# Side-chain swaps in a minibinder for an HxlR-type protein

The target is an HTH hxlR-type domain-containing protein from Actinomycetota: MALPREYPGENCPIARSLEIIGERWTLLIVRDAFYGVRRFTDFQTHLDIPKAVLSQRLALLVQEGVLGTAASVTGGRDEYVLTSKGRQLWPVLATLAQWGAQNYQTAEQRRTFVHAGCGGKLSPRGVCARCGETPGPADMATSPPRQSRVRRDDAISKALQHPHRLLEPIQPTTTSSGSPRY

The starting design is a 94-residue minibinder: GGIDARARALLDEMDAAYAGLRRNVDAYIADPDPNAPTDDIYFSIFKIFVLVFKAYRVFGDRLSPANRALFERLKAALQAALDRLEEAVRRRKQ

Backbone model:
Amino acid sequence: MALPREYPGENCPIARSLEIIGERWTLLIVRDAFYGVRRFTDFQTHLDIPKAVLSQRLALLVQEGVLGTAASVTGGRDEYVLTSKGRQLWPVLATLAQWGAQNYQTAEQRRTFVHAGCGGKLSPRGVCARCGETPGPADMATSPPRQSRVRRDDAISKALQHPHRLLEPIQPTTTSSGSPRY
Amino acid sequence: GGIDARARALLDEMDAAYAGLRRNVDAYIADPDPNAPTDDIYFSIFKIFVLVFKAYRVFGDRLSPANRALFERLKAALQAALDRLEEAVRRRKQ
């Protein structure tokens, strides 16, 4: 069994950060937490991550204070929720996603982000084109790309085919027969 | 002293959590239902990893030889349980 990799003797803040977020899957788990994924099964099915690996990654993120655990309001297993420390990772994730989108995606394949309060489109640097503000993730909404290619049919992938406010819990079943719109 | 006693207390907590994991894995293996639930098993694994990472953060390389040996044995036992679980899960998919 492998623990996360350490960089002994290294004082670089990037190296210290990589001890927490540098393993495969970890930043994708953090990304999904920003989308509002909170339950083990939802992380597992959305990422198709091996369950033992997911357990290990969640444990590290909780021990390092990036995620916290909270009692489920529905009586099931505890939920995993971003802490204030974890929310500080949003600029890292957004910049990495921007680099990946610029190098590996067409414009039509890119997910868009808007300033939730004003509706303005966010630039790659997170600046609202309408009001000039730089909102944090709690004031952002995301929308699917124009050429959405849903490869998975899990509840999270389906929910992300619709506009969704970041950090709000994902509704794993959204039906046309009465679900409220935001 | 103090650091060694705190390390031993944490390792004892890990040992108890491993016993719980072992029980859950044994129950899963013995359950004839091909759809037997695994939620309790993976939560037990999560809890043990929290303790493993806590031990590493609190003590690092400051464990006595006896506590280091115990920690390594507990990690090996965890790996063995994970291997048994992986095999059992694979068999149910066939």

The site is a largely helical surface of the target, running from Lys51 to Glu64 and bordered by the N-terminal tail, Phe40, Arg77 and Tyr80. The binder meets it mainly with its second helix, which presents the rings of Tyr42, Phe46, Phe49 and Phe53, with charged residues toward either end.

Every structure here is a prediction, and every binding outcome is inferred from those structures without any measurement. Each candidate carries one swap and is compared with the template, meaning the best design up to that point.

## 1. D39M

Binder Asp39, at the start of the second helix, only grazes target Arg77. What happens when D39M puts a longer, uncharged side chain there?

Result: Predicted affinity falls sharply, and the template stays as it is. The candidate cannot be placed reliably on the target. So faint a contact does not explain the loss, though aspartate may help by stabilizing the start of the helix or by complementing the nearby positive charge.

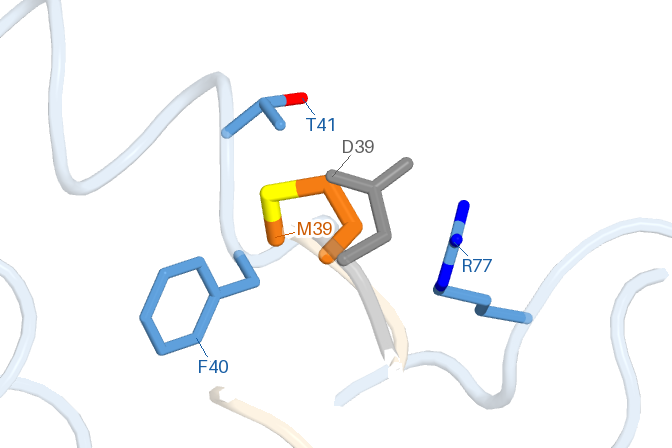
The D39M swap, with the old side chain in gray, the new one in orange, and target Phe40, Thr41 and Arg77 in blue. The close-ups each come from a single predicted structure, whose polar contacts are dashed; the discussion ignores those that don't recur across predictions.

## 2. F49Y

Binder Phe49, midway along the second helix, rests against target Met1 and Gln56. What does F49Y do by adding a hydroxyl to the ring?

Result: Predicted affinity holds about level, so the template keeps Phe49. The tyrosine still meets Gln56 but no longer lies against Met1. The ring common to both residues probably does the useful work, and the hydroxyl brings no net benefit.

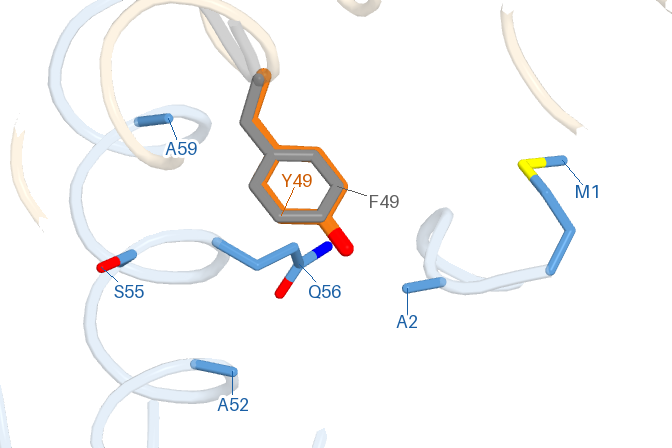
F49Y is shown with target Met1, Ala2, Ala52, Ser55, Gln56 and Ala59.

## 3. F49V

F49V exchanges the same binder ring, with its contacts to target Met1 and Gln56, for a small, branched hydrophobic group. How does this candidate compare?

Result: There is a large fall in predicted affinity, and the swap is dropped. No trustworthy bound arrangement emerges. Since tyrosine is tolerated, the position appears to need the reach and broad face of a ring, which valine cannot supply.

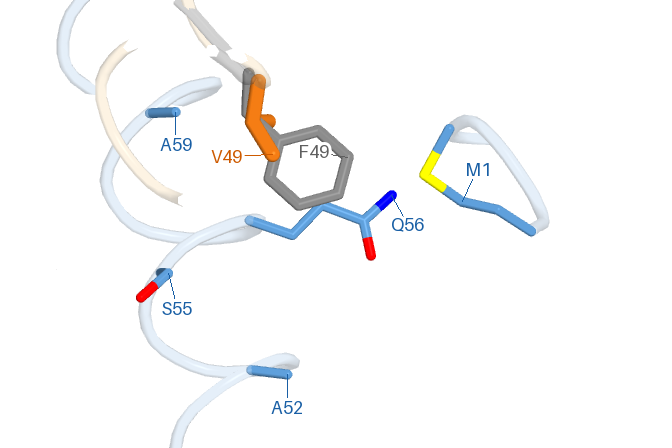
The F49V candidate is laid onto the template's pose beside target Met1, Ala52, Ser55, Gln56 and Ala59.

## 4. Y42V

Early in the second helix, binder Tyr42 lies against target Phe40, Lys51 and Ala52 and makes a backbone hydrogen bond with Ser55. What follows when Y42V substitutes a compact valine?

Result: Predicted affinity falls, and Tyr42 stays. The modelled complex is too uncertain to show what valine touches. A likely explanation is that its short side chain cannot cover the patch that tyrosine spans.

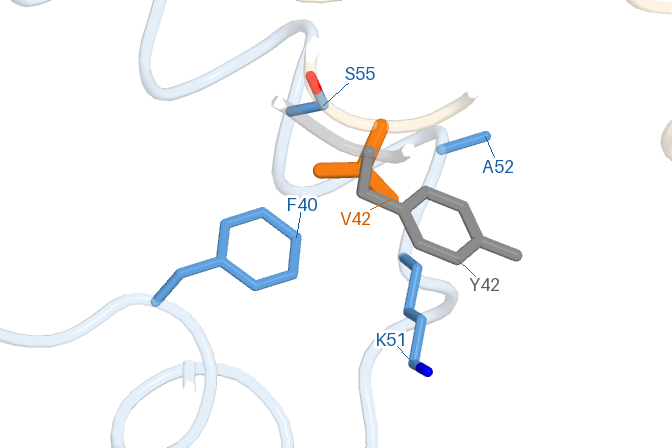
Y42V appears with target Phe40, Lys51, Ala52 and Ser55.

## 5. K54E

Binder Lys54, late in the second helix, leans on target Gln63. What is the effect of reversing its charge with K54E?

Result: Predicted affinity falls steeply, leaving the template unchanged. The candidate has no dependable placement on the target. One possibility is that glutamate is repelled by target Glu64, next to Gln63, whereas a positive side chain suits that neighborhood.

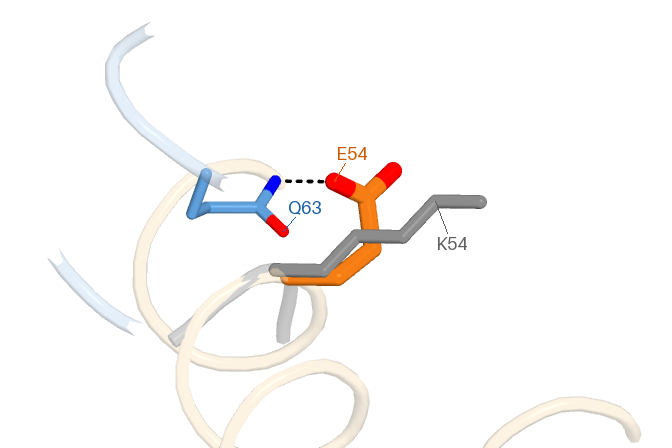
K54E is drawn beside target Gln63.

## 6. D39P

D39P replaces binder Asp39, which brushes target Arg77, with proline, whose ring restricts the backbone. How does the design respond at this end of the helix?

Result: The fall in predicted affinity is large, and Asp39 is retained. No convincing complex is predicted. Methionine and proline differ greatly in shape and flexibility, so their shared outcome suggests that losing aspartate is the problem, although the contacts do not reveal why.

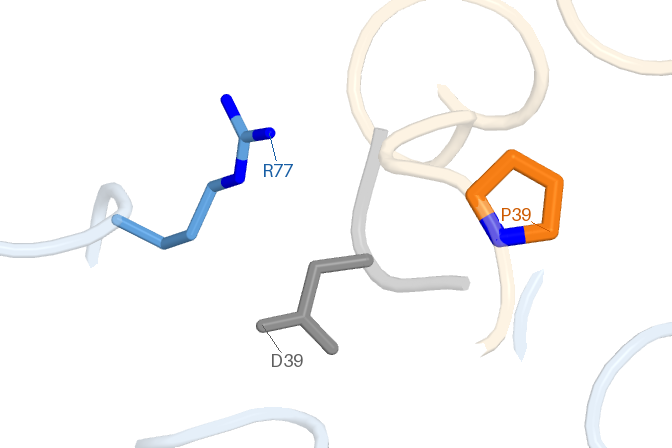
The D39P candidate is superimposed on the template's pose near target Arg77.

## 7. F43Y

Binder Phe43, on the second helix, makes only glancing contact with target Arg77 and Tyr80. What comes of giving it a hydroxyl through F43Y?

Result: Predicted affinity rises, and this candidate becomes the template. Tyr43 now settles against Arg77. A ring with a polar tip plausibly suits this edge of the site, where the target loop carries the charged Arg77 and Asp78.

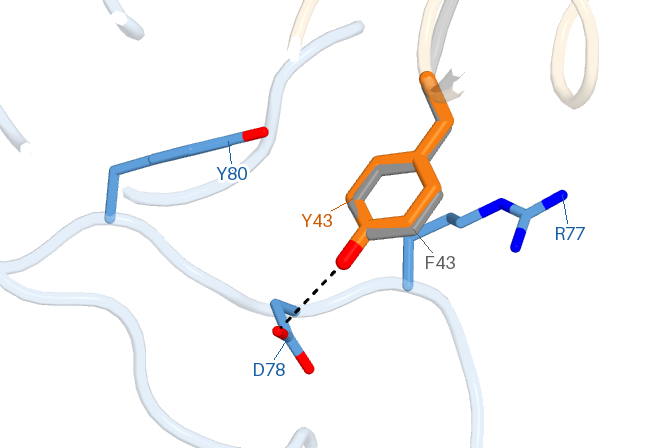
F43Y is shown with target Arg77, Asp78 and Tyr80.

## 8. K54E

In the template carrying Tyr43, binder Lys54 still rests on target Gln63. How does K54E fare in this setting?

Result: Once again predicted affinity falls a long way, and lysine is kept. The binder's position on the target is uncertain here too. Tyr43 does not compensate for the reversal, which fits a local preference for positive over negative charge.

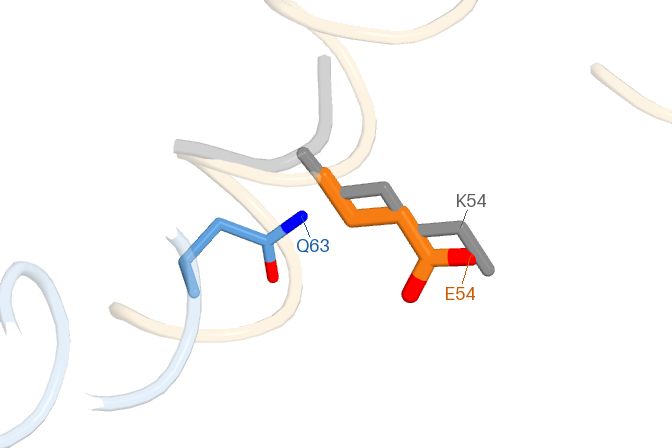
This view of K54E includes target Gln63.

## 9. Y56R

Binder Tyr56, near the end of the second helix, sits against Leu3 in the target's N-terminal tail. What changes when Y56R trades the ring for a long, positive side chain?

Result: Predicted affinity rises substantially, and Y56R joins F43Y in the template. Arg56 hydrogen-bonds to the backbone of target Pro4 and lies along Glu6, forming a salt bridge with it. Binder Lys75 loses its contact with target Leu3. The new polar links probably outweigh that loss, as arginine can engage both a backbone carbonyl and an acidic side chain.

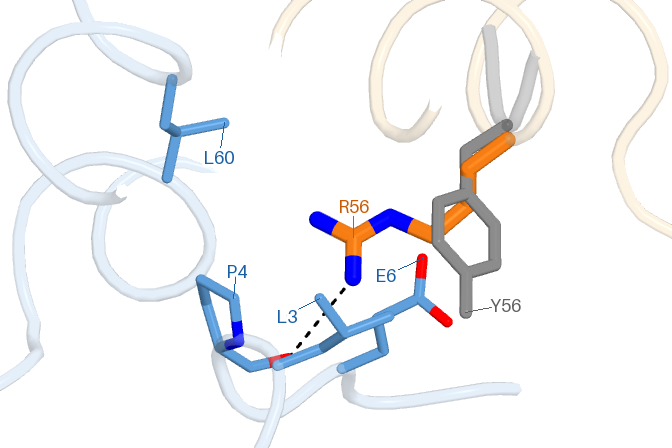
Y56R is pictured with target Leu3, Pro4, Glu6 and Leu60.

## 10. Y42D

Binder Tyr42 covers target Phe40, Lys51 and Ala52 and has its backbone hydrogen bond with Ser55. What does Y42D do by introducing a short, acidic residue?

Result: Predicted affinity falls heavily, so the swap is set aside. Asp42 keeps the contacts with Phe40 and Lys51 and the bond with Ser55, but loses Ala52. Farther along, binder Lys54 parts from target Gln63. Placing a charge against a partly nonpolar patch is probably costly, on top of the loss of the ring.

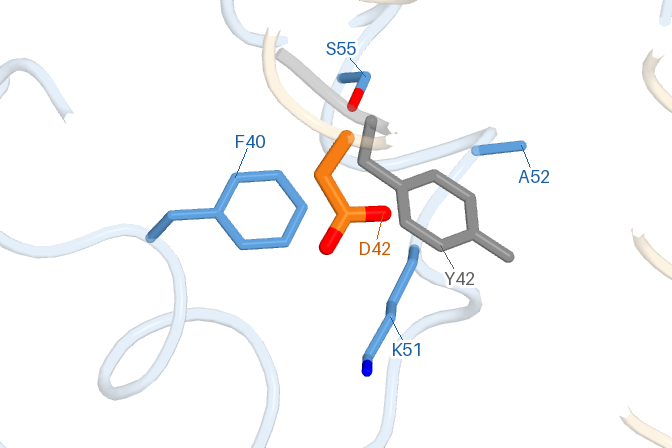
Y42D is drawn among target Phe40, Lys51, Ala52 and Ser55.

## 11. Y42W

Y42W puts a larger aromatic group where binder Tyr42 meets target Phe40, Lys51, Ala52 and Ser55. How does tryptophan compare?

Result: Predicted affinity falls, and the template keeps its tyrosine. Trp42 reaches Phe40, Lys51 and Ala52, but the backbone hydrogen bond with target Ser55 passes to binder Phe46. Binder Phe49 gains contact with Ser55 and leaves target Leu3, while binder Ile45 leaves Ser55 and binder Thr38 loses its hydrogen bond to Lys51. The extra bulk seems to shift the helix, making tyrosine the best fit of the residues tried here.

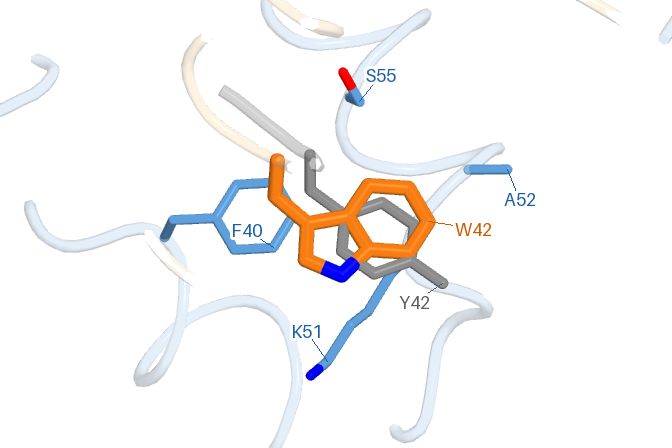
Y42W appears alongside target Phe40, Lys51, Ala52 and Ser55.

## 12. L82I

Binder Leu82 belongs to the third helix and only skims target Met1 and Ala52. What happens when L82I moves the side chain's branch closer to the backbone?

Result: A rise in predicted affinity carries L82I into the template, alongside F43Y and Y56R. Ile82 touches the same residues just as lightly, so the contacts do not account for the gain. Altered packing within the binder is one possible cause.

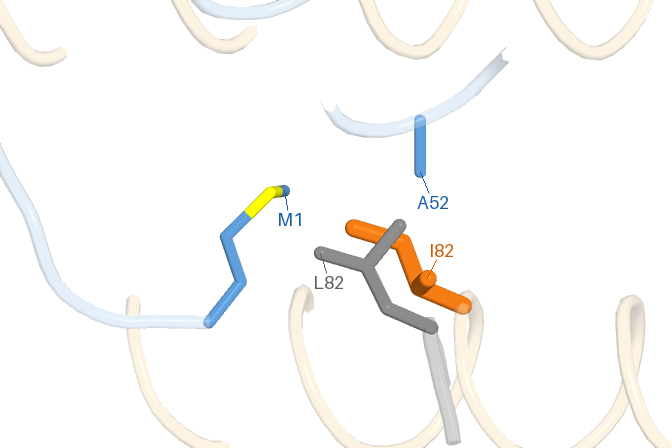
L82I is shown near target Met1 and Ala52.

## 13. F53S

Binder Phe53, on the second helix, nestles between Leu3 and Pro4 of the target's tail and Gln56, Ala59, Leu60 and Gln63 of its helix. What follows when F53S puts a small, polar residue there?

Result: Predicted affinity falls sharply, and Phe53 stays. Of those partners, serine keeps only Gln63. Binder Arg56 also loses its links to target Pro4 and Glu6, though binder Phe49 picks up target Ser55. The ring probably both fills a hydrophobic pocket and holds the tail where Arg56 can reach it.

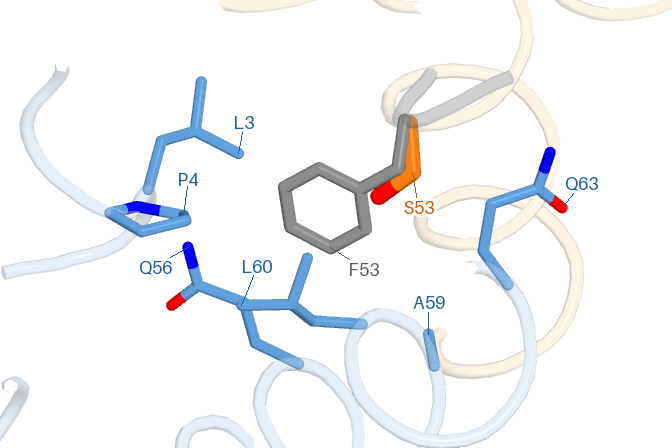
F53S is pictured with target Leu3, Pro4, Gln56, Ala59, Leu60 and Gln63.

## 14. K54R

Binder Lys54 lies against target Gln63, and K54R keeps its positive charge on a broader end group. How does that candidate fare?

Result: Predicted affinity is essentially unchanged, and lysine remains in the template. Arg54 keeps the Gln63 contact and adds a hydrogen bond to it, but binder Arg57 now sits close to the similarly charged target Arg16. These effects may cancel, or either positive residue may simply be enough.

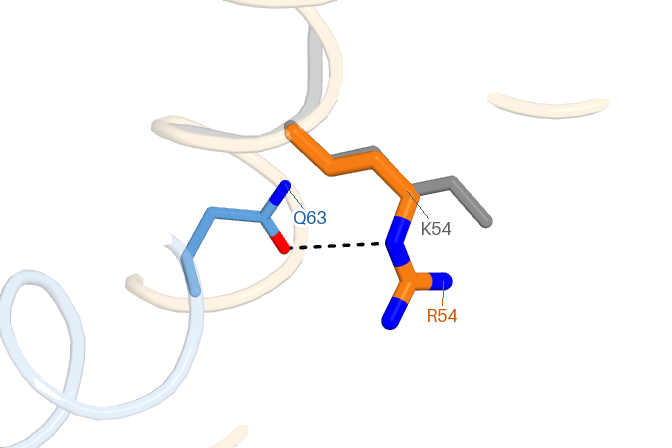
K54R is drawn next to target Gln63.

## 15. R56Q

In the current template, binder Arg56 rests on target Leu3 and Glu6, hydrogen-bonds to the Pro4 backbone and forms a salt bridge with Glu6. What is the effect of R56Q, which offers a shorter, neutral amide?

Result: Predicted affinity falls, so Arg56 is kept. Glutamine only brushes Leu3 and Glu6, and both the hydrogen bond and the salt bridge are gone. Together with the tyrosine comparison, this suggests that the position benefits from arginine's combination of reach and charge.

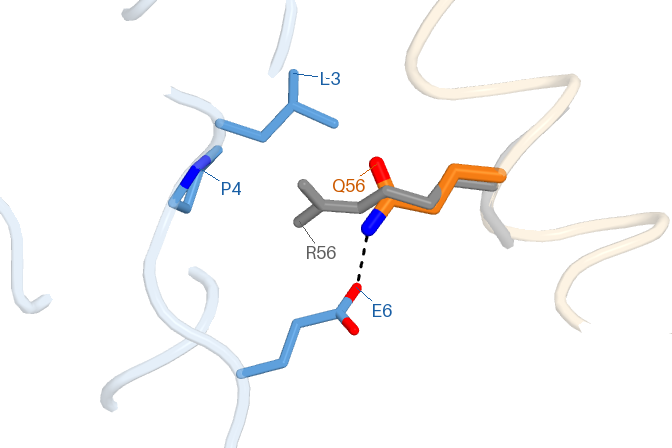
R56Q appears with target Leu3, Pro4 and Glu6.

## The best design

The top-ranked design carries F43Y+Y56R+L82I: GGIDARARALLDEMDAAYAGLRRNVDAYIADPDPNAPTDDIYYSIFKIFVLVFKARRVFGDRLSPANRALFERLKAALQAAIDRLEEAVRRRKQ

Its predicted affinity is far above that of the starting design, and its interface is modelled with confidence. In this complex, binder Tyr43 hydrogen-bonds to target Asp78.

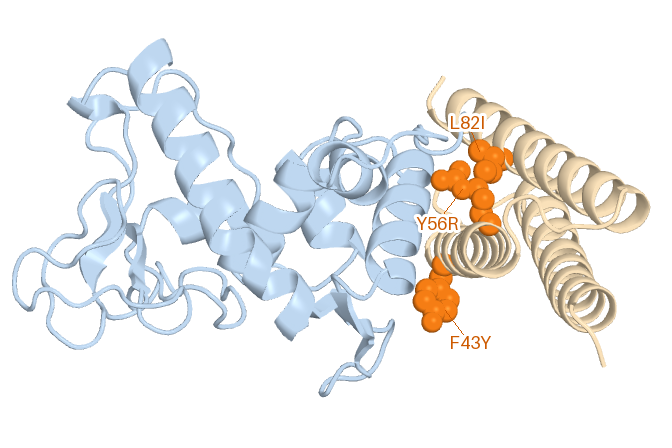
The whole final complex has the target in pale blue, the binder in pale orange, and the side chains changed by F43Y+Y56R+L82I as orange spheres.

## What this target wants from a binder

The predictions favor a helix that lays a row of aromatic side chains along the site. Binder position 42 does best with tyrosine against target Phe40, Lys51 and Ala52. Position 49 accepts phenylalanine or tyrosine, and position 53 favors phenylalanine between the target's tail and helix. Binder Phe46 also lies across target Ser55, Leu58, Ala59, Val62 and Tyr80, although no candidate tests it.

Around that row, the models favor polar groups matched to the target's edges. On the binder, these are tyrosine at 43 by target Arg77 and Asp78, lysine or arginine at 54 by target Gln63, and especially arginine at 56 for target Pro4 and Glu6. Binder Asp39 and Ile82 are also preferred, for reasons their faint contacts leave open.

The swaps to avoid, because predicted affinity falls, are small residues in place of the rings at binder positions 42, 49 and 53, the bulkier tryptophan at 42, glutamate at 54, methionine or proline at 39, and a neutral tyrosine or glutamine in place of Arg56.